Designing a minibinder against a DUF1642 protein

The target is a DUF1642 domain-containing protein from Lactiplantibacillus plantarum, and the sequence used here may be one domain of it.

Target sequence: MIKIYCKTATINAEQFDGSDNMVNKYELIDAGTMLGTHHSPELYLTGSGKINVGDWIATGVNGEHWAIADEVFKKTYAELSVIPENVAYIIKQAKKGDYKLGWVFHATYLGLWRVSVGNWIRTHADTVARAWLDGYTVEEDK

The site combines helices and loops. The target's helices supply N86, Y89, I90, Q93, A94, G97, W103, H106 and L110. One loop carries D98, Y99 and K100, and another runs through G111, L112, W113 and R114. The binder has 63 residues, so every higher residue number below belongs to the target.

Starting binder: DDDEGMSEEELRELERYAEAYARRKGISLREGYRRALAFLRPLAPFIRPRAFERLSELLRRRQ

Backbone model:
Amino acid sequence: MIKIYCKTATINAEQFDGSDNMVNKYELIDAGTMLGTHHSPELYLTGSGKINVGDWIATGVNGEHWAIADEVFKKTYAELSVIPENVAYIIKQAKKGDYKLGWVFHATYLGLWRVSVGNWIRTHADTVARAWLDGYTVEEDK
Amino acid sequence: DDDEGMSEEELRELERYAEAYARRKGISLREGYRRALAFLRPLAPFIRPRAFERLSELLRRRQ
């Protein structure tokens, strides 16, 4: 029986810009250097193959790298939700207390939160839900 | 932000929710209010003070 699945793990990814910094960071192999040519355009990612500027270098949970074509990456990945620190703390505390996402929204309906917090949750409900399920990053407001 | 407090209707809904929670968990109302306050304490900076005060009052009544 065929069933539909989605991935649950997140990845880190960086778009290859052709810079020496990224070549060194990911230890890309310059085929020209290997063959004694100075200006080879061919770069290789160990275990994955040829990599071009504009490709994405993904990094898995074990530190492994692989290349993803830009068109494919844009169709299959999205950046994690970015949420305010106070909302992140609410999610963290609710999960710690073994509450479900529904409690966060019910608490919002009940008027539990301070006004600014409640307003943000009401107007970003889908973002809150995605952050709860898939993970998030916290806004840079330091 | 926490400026206006809660309406009487909002406070009544909070009480009903706490009562339903206690019933769902099969615990006394006193224990329900105690657990709610313990859970909400780390969230206090983001909670309207009137909610915390009402729950504390309800717990106190259930000595």

This sequence is the first working design, and each variant is built on, and compared with, the working design of the moment. Every structure and every statement about binding comes from prediction rather than measurement.

1. The first variant is D2N/A51G. Binder D2, in the opening loop, has no steady partner, and A51, in helix 3, only grazes target L112. Predicted binding is essentially unchanged, so the working design stays. N2 brushes V115, while G51 makes no lasting contact. Neither original side chain seems to contribute much here.

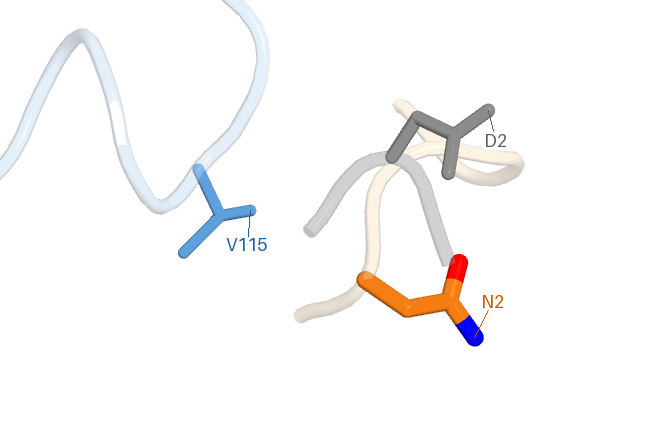
D2N beside target V115, with the old binder laid onto the new pose, the old side chain gray, the new one orange and the target blue. Here and below, any dashes link polar atoms that lie close in one sampled model; the text goes by what most predictions agree on, which may be fewer bonds.

2. F39W/P45N alters helix 2, where F39 rests against target A94, G97, Y99 and W103, and the P45 backbone hydrogen-bonds to R114. The variant is predicted to bind more weakly and is dropped. N45 keeps the bond and binder P42 gains one to Y89, but W39 loses G97 and binder L40 loses W103. The larger ring may fit less well, or proline's rigidity may be missed.

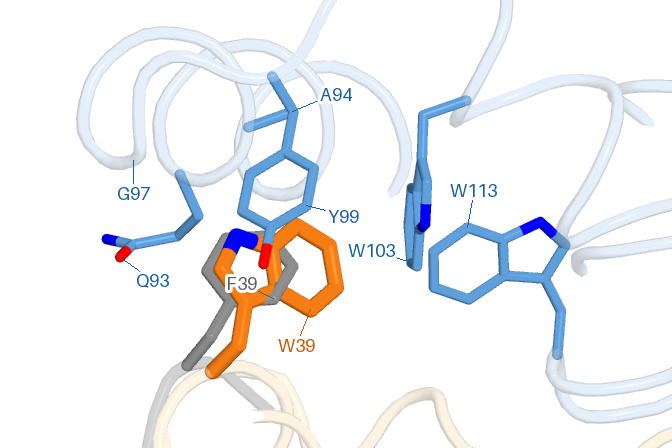
F39W among target Q93, A94, G97, Y99, W103 and W113.

3. L40K/A51G replaces a helix 2 leucine lying against target W103 and L112, along with the alanine that grazes L112. By the model, this variant is far less likely to bind, and it is discarded. It cannot be placed reliably on the target. Since A51G was tolerated in variant 1, the likelier cause is lysine's charge on a hydrophobic patch.

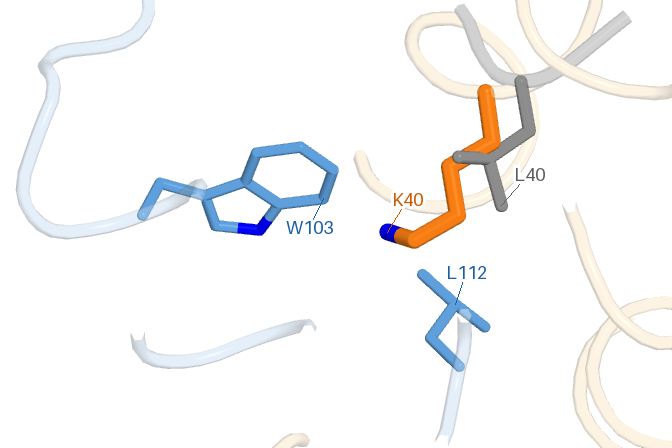
L40K with target W103 and L112.

4. E4S changes a glutamate in the opening loop that has no regular contact with the target. The binding prediction stays about level, and the change is not kept. S4 finds no partner either, which probably explains the indifference, although binder F46 picks up V117.

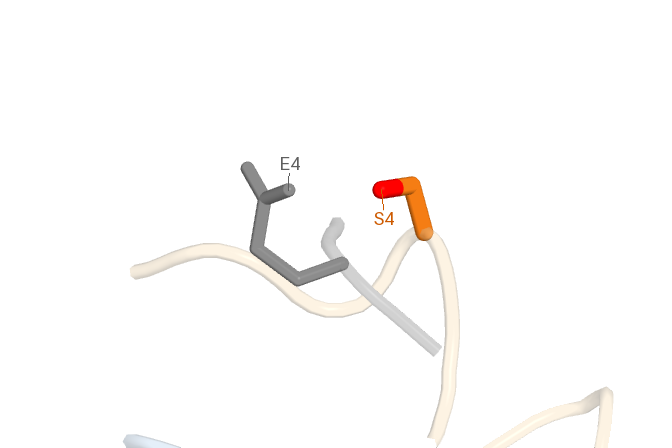
E4S, with no target residue near enough to draw.

5. L40R changes only the leucine that contacts target W103 and L112. Binding is predicted to be far weaker, so leucine stays. No dependable bound structure emerges. Lysine and arginine now point the same way: this hydrophobic surface probably cannot repay the cost of taking a positive charge out of water.

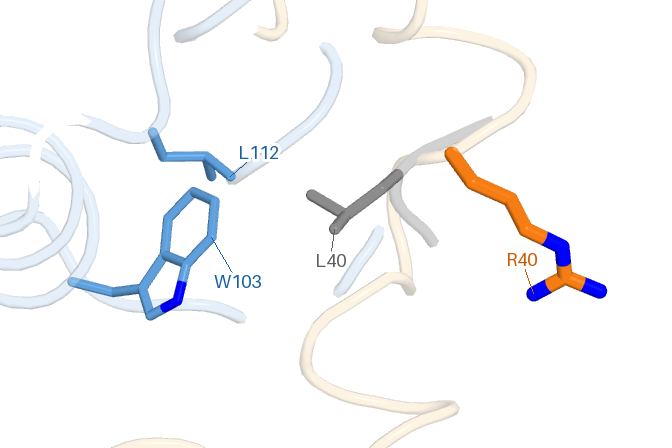
L40R with target W103 and L112.

6. I47S lies in the loop after helix 2, where isoleucine sits against target L112 and W113. The model finds the variant far less likely to bind, and it is set aside. Its position on the target is uncertain. Small, polar serine presumably cannot replace isoleucine's cover over these two hydrophobic residues.

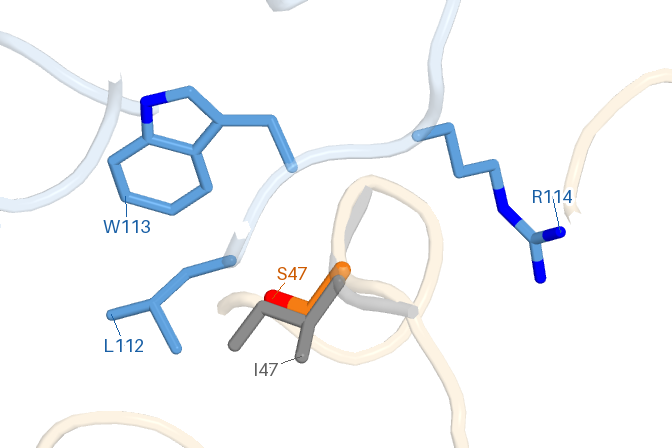
I47S with target L112, W113 and R114.

7. L43T replaces the helix 2 leucine nestled among target Y89, I90, Q93 and W113. This variant is predicted to bind far more weakly and is not kept. The model settles on no convincing complex. Threonine is shorter, more polar and branched next to the backbone, so it may both underfill the pocket and weaken the helix.

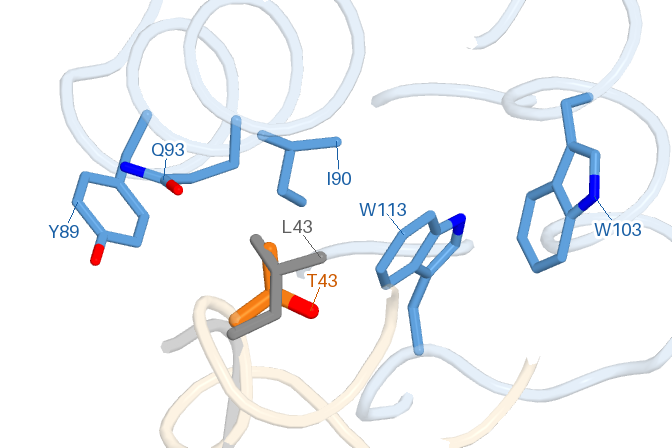
L43T with target Y89, I90, Q93, W103 and W113.

8. E13D shortens a helix 1 glutamate that just reaches target L110. The variant is about as likely to bind, by the model, and the working design stands. D13 keeps the charge and the same faint contact, so the target probably encounters little difference.

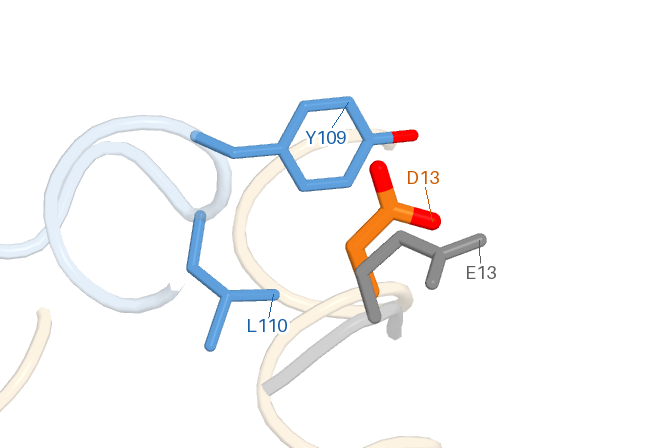
E13D near target Y109 and L110.

9. A44P/F46I changes the end of helix 2. A44 skims target R114, while F46 lies against N86, Y89 and I90 and shares a backbone hydrogen bond with R114. Far weaker binding is predicted, and both changes are dropped. There is no trustworthy structure to inspect. Proline could distort the helix, or isoleucine could be a poor substitute for the flat ring, and this pair cannot separate the two.

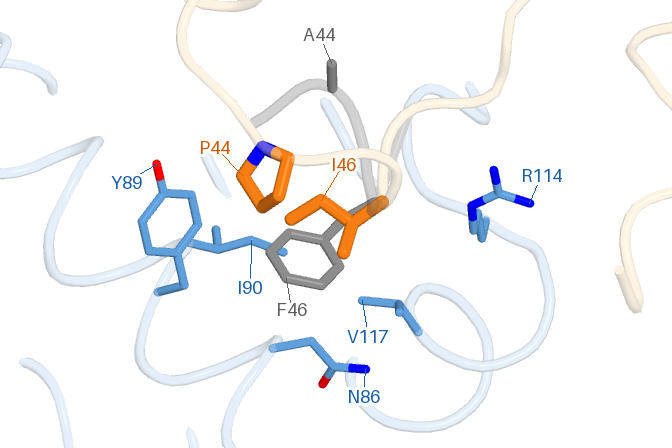
A44P/F46I with target N86, Y89, I90, R114 and V117.

10. L43M changes the leucine surrounded by target Y89, I90, Q93 and W113. The variant is predicted to bind more tightly and becomes the working design. M43 has the same partners, and binder R48 loses a hydrogen bond to the G111 backbone, so the contacts alone do not explain the gain. Perhaps flexible, nonpolar methionine adapts better to the pocket.

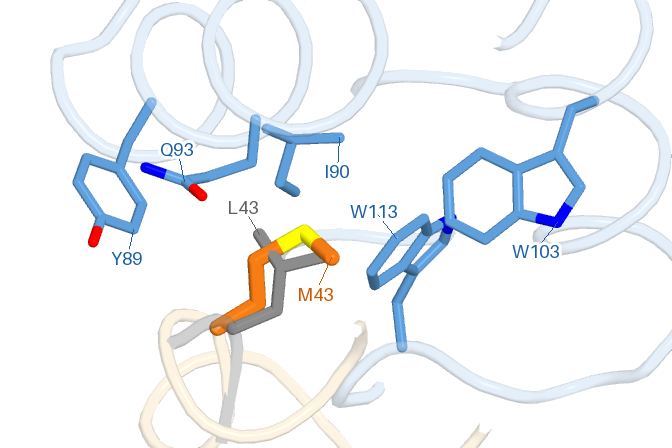
L43M with target Y89, I90, Q93, W103 and W113.

11. S7T adds a methyl group to an opening-loop residue with no steady target contact. Predicted binding hardly moves, so serine remains. T7 also lacks a partner, suggesting that the added group lies outside the interface.

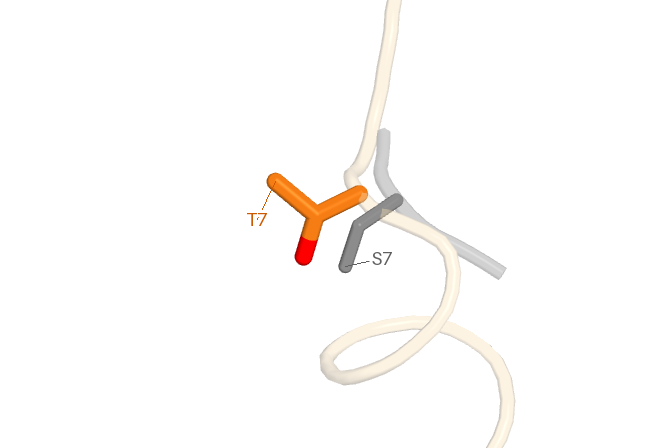
S7T, with no target residue close enough to show.

12. F39H/M43L replaces the phenylalanine now touching target A94, Y99 and W103, and restores leucine where M43 meets Y89, I90, Q93 and W113. By the model, this variant is more likely to bind, and it becomes the working design. H39 keeps the ring's partners, and L43 adds W103. Elsewhere, binder D2 gains a salt bridge to R114 and a hydrogen bond to the V115 backbone, and M6 reaches L110. Binder Y17 leaves L110, and L40 leaves W103 and L112. Only F39H now distinguishes the design from the start. A smaller, more polar ring may let the binder settle differently.

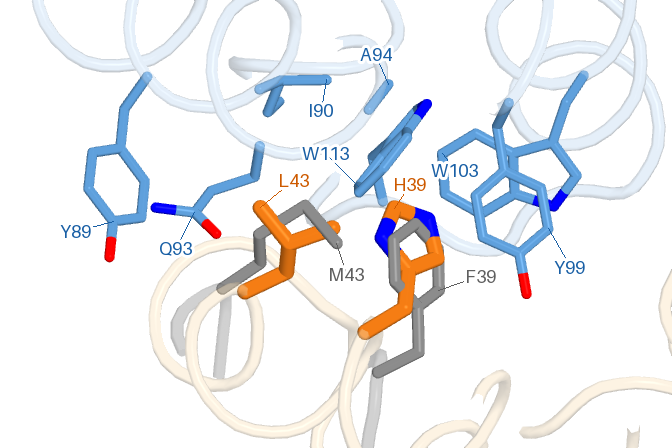
F39H/M43L with target Y89, I90, Q93, A94, Y99, W103 and W113.

13. E13Q/Y21F alters helix 1. Here E13 rests on target L110, while Y21 touches Y99 and hydrogen-bonds to the G97 backbone. The pair is predicted to bind far more weakly and is discarded. Q13 only grazes Y109 and L110, and F21 has no steady contact. Binder D2 loses its bonds, although D3 takes up a salt bridge to R114. Losing the tyrosine hydroxyl is a plausible cause, but the charge removed at position 13 may also matter.

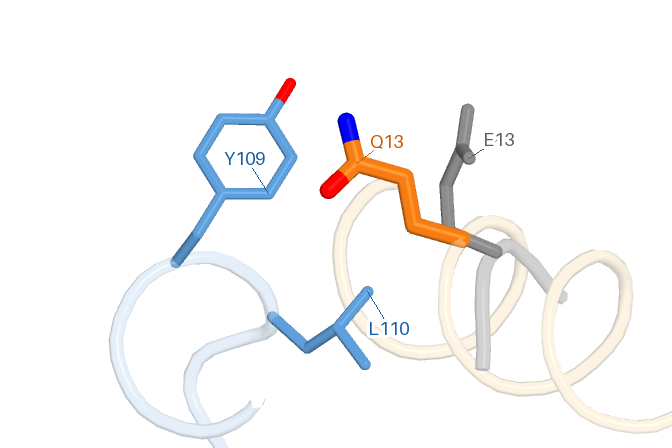
E13Q near target Y109 and L110, with the old binder laid onto the new pose.

14. H39F/F46L changes two rings: H39 against target A94, Y99 and W103, and F46 against N86, Y89 and I90. The model makes binding less likely, so neither change is kept. F39 adds Q93 and G97. L46 keeps the backbone bond to R114 but loses Y89, and binder M6 leaves L110, G111 and L112. Undoing F39H could account for the decline, so the cost of F46L is unclear.

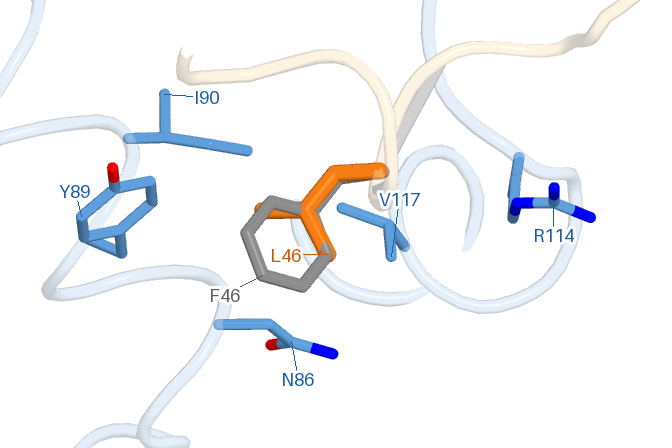
F46L with target N86, Y89, I90, R114 and V117.

15. L43P/F46L changes neighbours that share target Y89 and I90. L43 also meets Q93, W103 and W113, and F46 meets N86 and R114. Predicted binding is far weaker, and the variant is dropped. No reliable arrangement of the complex is found. Proline is the stronger suspect, because it lacks the backbone NH a helix uses, and because variant 14 still docked with L46.

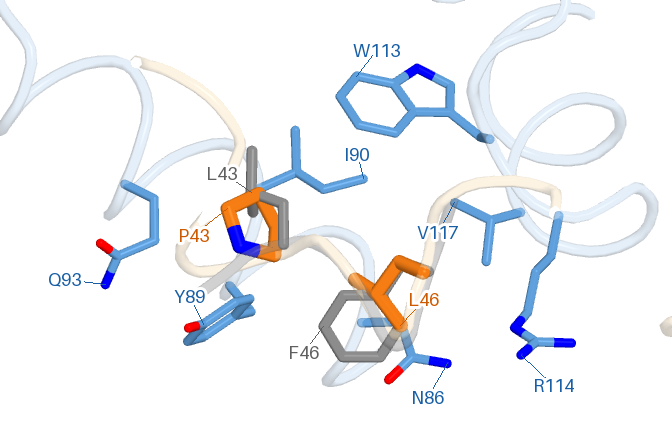
L43P/F46L with target N86, Y89, I90, Q93, W113, R114 and V117.

16. L43A puts alanine where leucine contacts target Y89, I90, Q93, W103 and W113. This variant is far less likely to bind, by the model, and leucine stays. A43 merely brushes Y89. Binder D3 replaces D2 beside R114 and V115, and M6 loses L110. A methyl group apparently leaves most of the pocket empty.

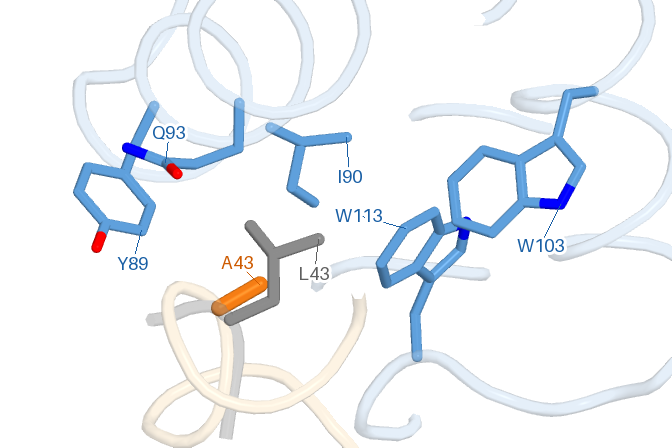
L43A with target Y89, I90, Q93, W103 and W113.

17. D1V/L43V changes the binder's first residue, which grazes target V115, and the leucine among Y89, I90, Q93, W103 and W113. The variant is predicted to bind far more weakly and is not adopted. V1 has no steady partner, V43 loses Y89 and W103, and binder D2 loses its bonds. New contacts from Y17, F46 and R48 do not appear to compensate. Valine's short reach at position 43 fits the threonine and alanine results, although D1V may contribute.

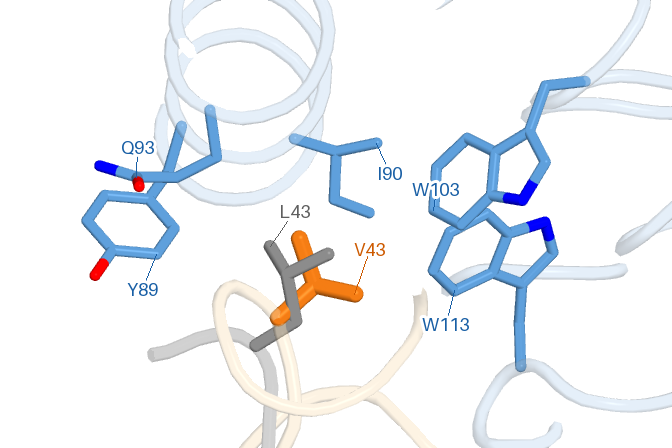
L43V with target Y89, I90, Q93, W103 and W113.

The best design overall is variant 12. It differs from the start only by F39H, yet is predicted to bind far more tightly, with an interface the model is confident in.

Final binder: DDDEGMSEEELRELERYAEAYARRKGISLREGYRRALAHLRPLAPFIRPRAFERLSELLRRRQ

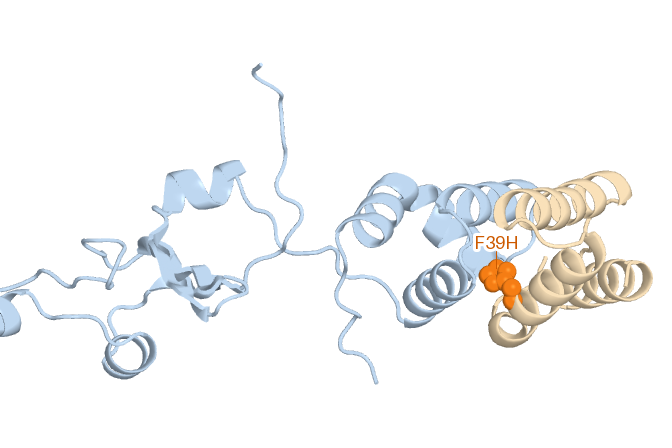
The whole final complex, with the target pale blue, the binder pale orange and the side chain changed by F39H as orange spheres.

The predictions favor a binder with a long, nonpolar side chain at position 43, reaching among target Y89, I90, Q93 and W113. Leucine and methionine both serve. Methionine does better alongside F39 but is untested with H39. At position 39, against A94, Y99 and W103, histidine is favored over phenylalanine. A hydrophobic I47 suits L112 and W113, next to the backbone hydrogen bonds that F46 and R48 make with that target loop. The ring of F46, the hydroxyl of Y21 and the glutamate at position 13 are worth keeping, although the evidence for them comes from paired changes.

The predictions disfavor short side chains at position 43, serine at 47 and probably proline at 43 or 44. They also disfavor a positive charge in place of L40, at least in the starting design, where that leucine touches W103 and L112. Modest changes at binder positions 4 and 7, which have no steady target contact, make little predicted difference.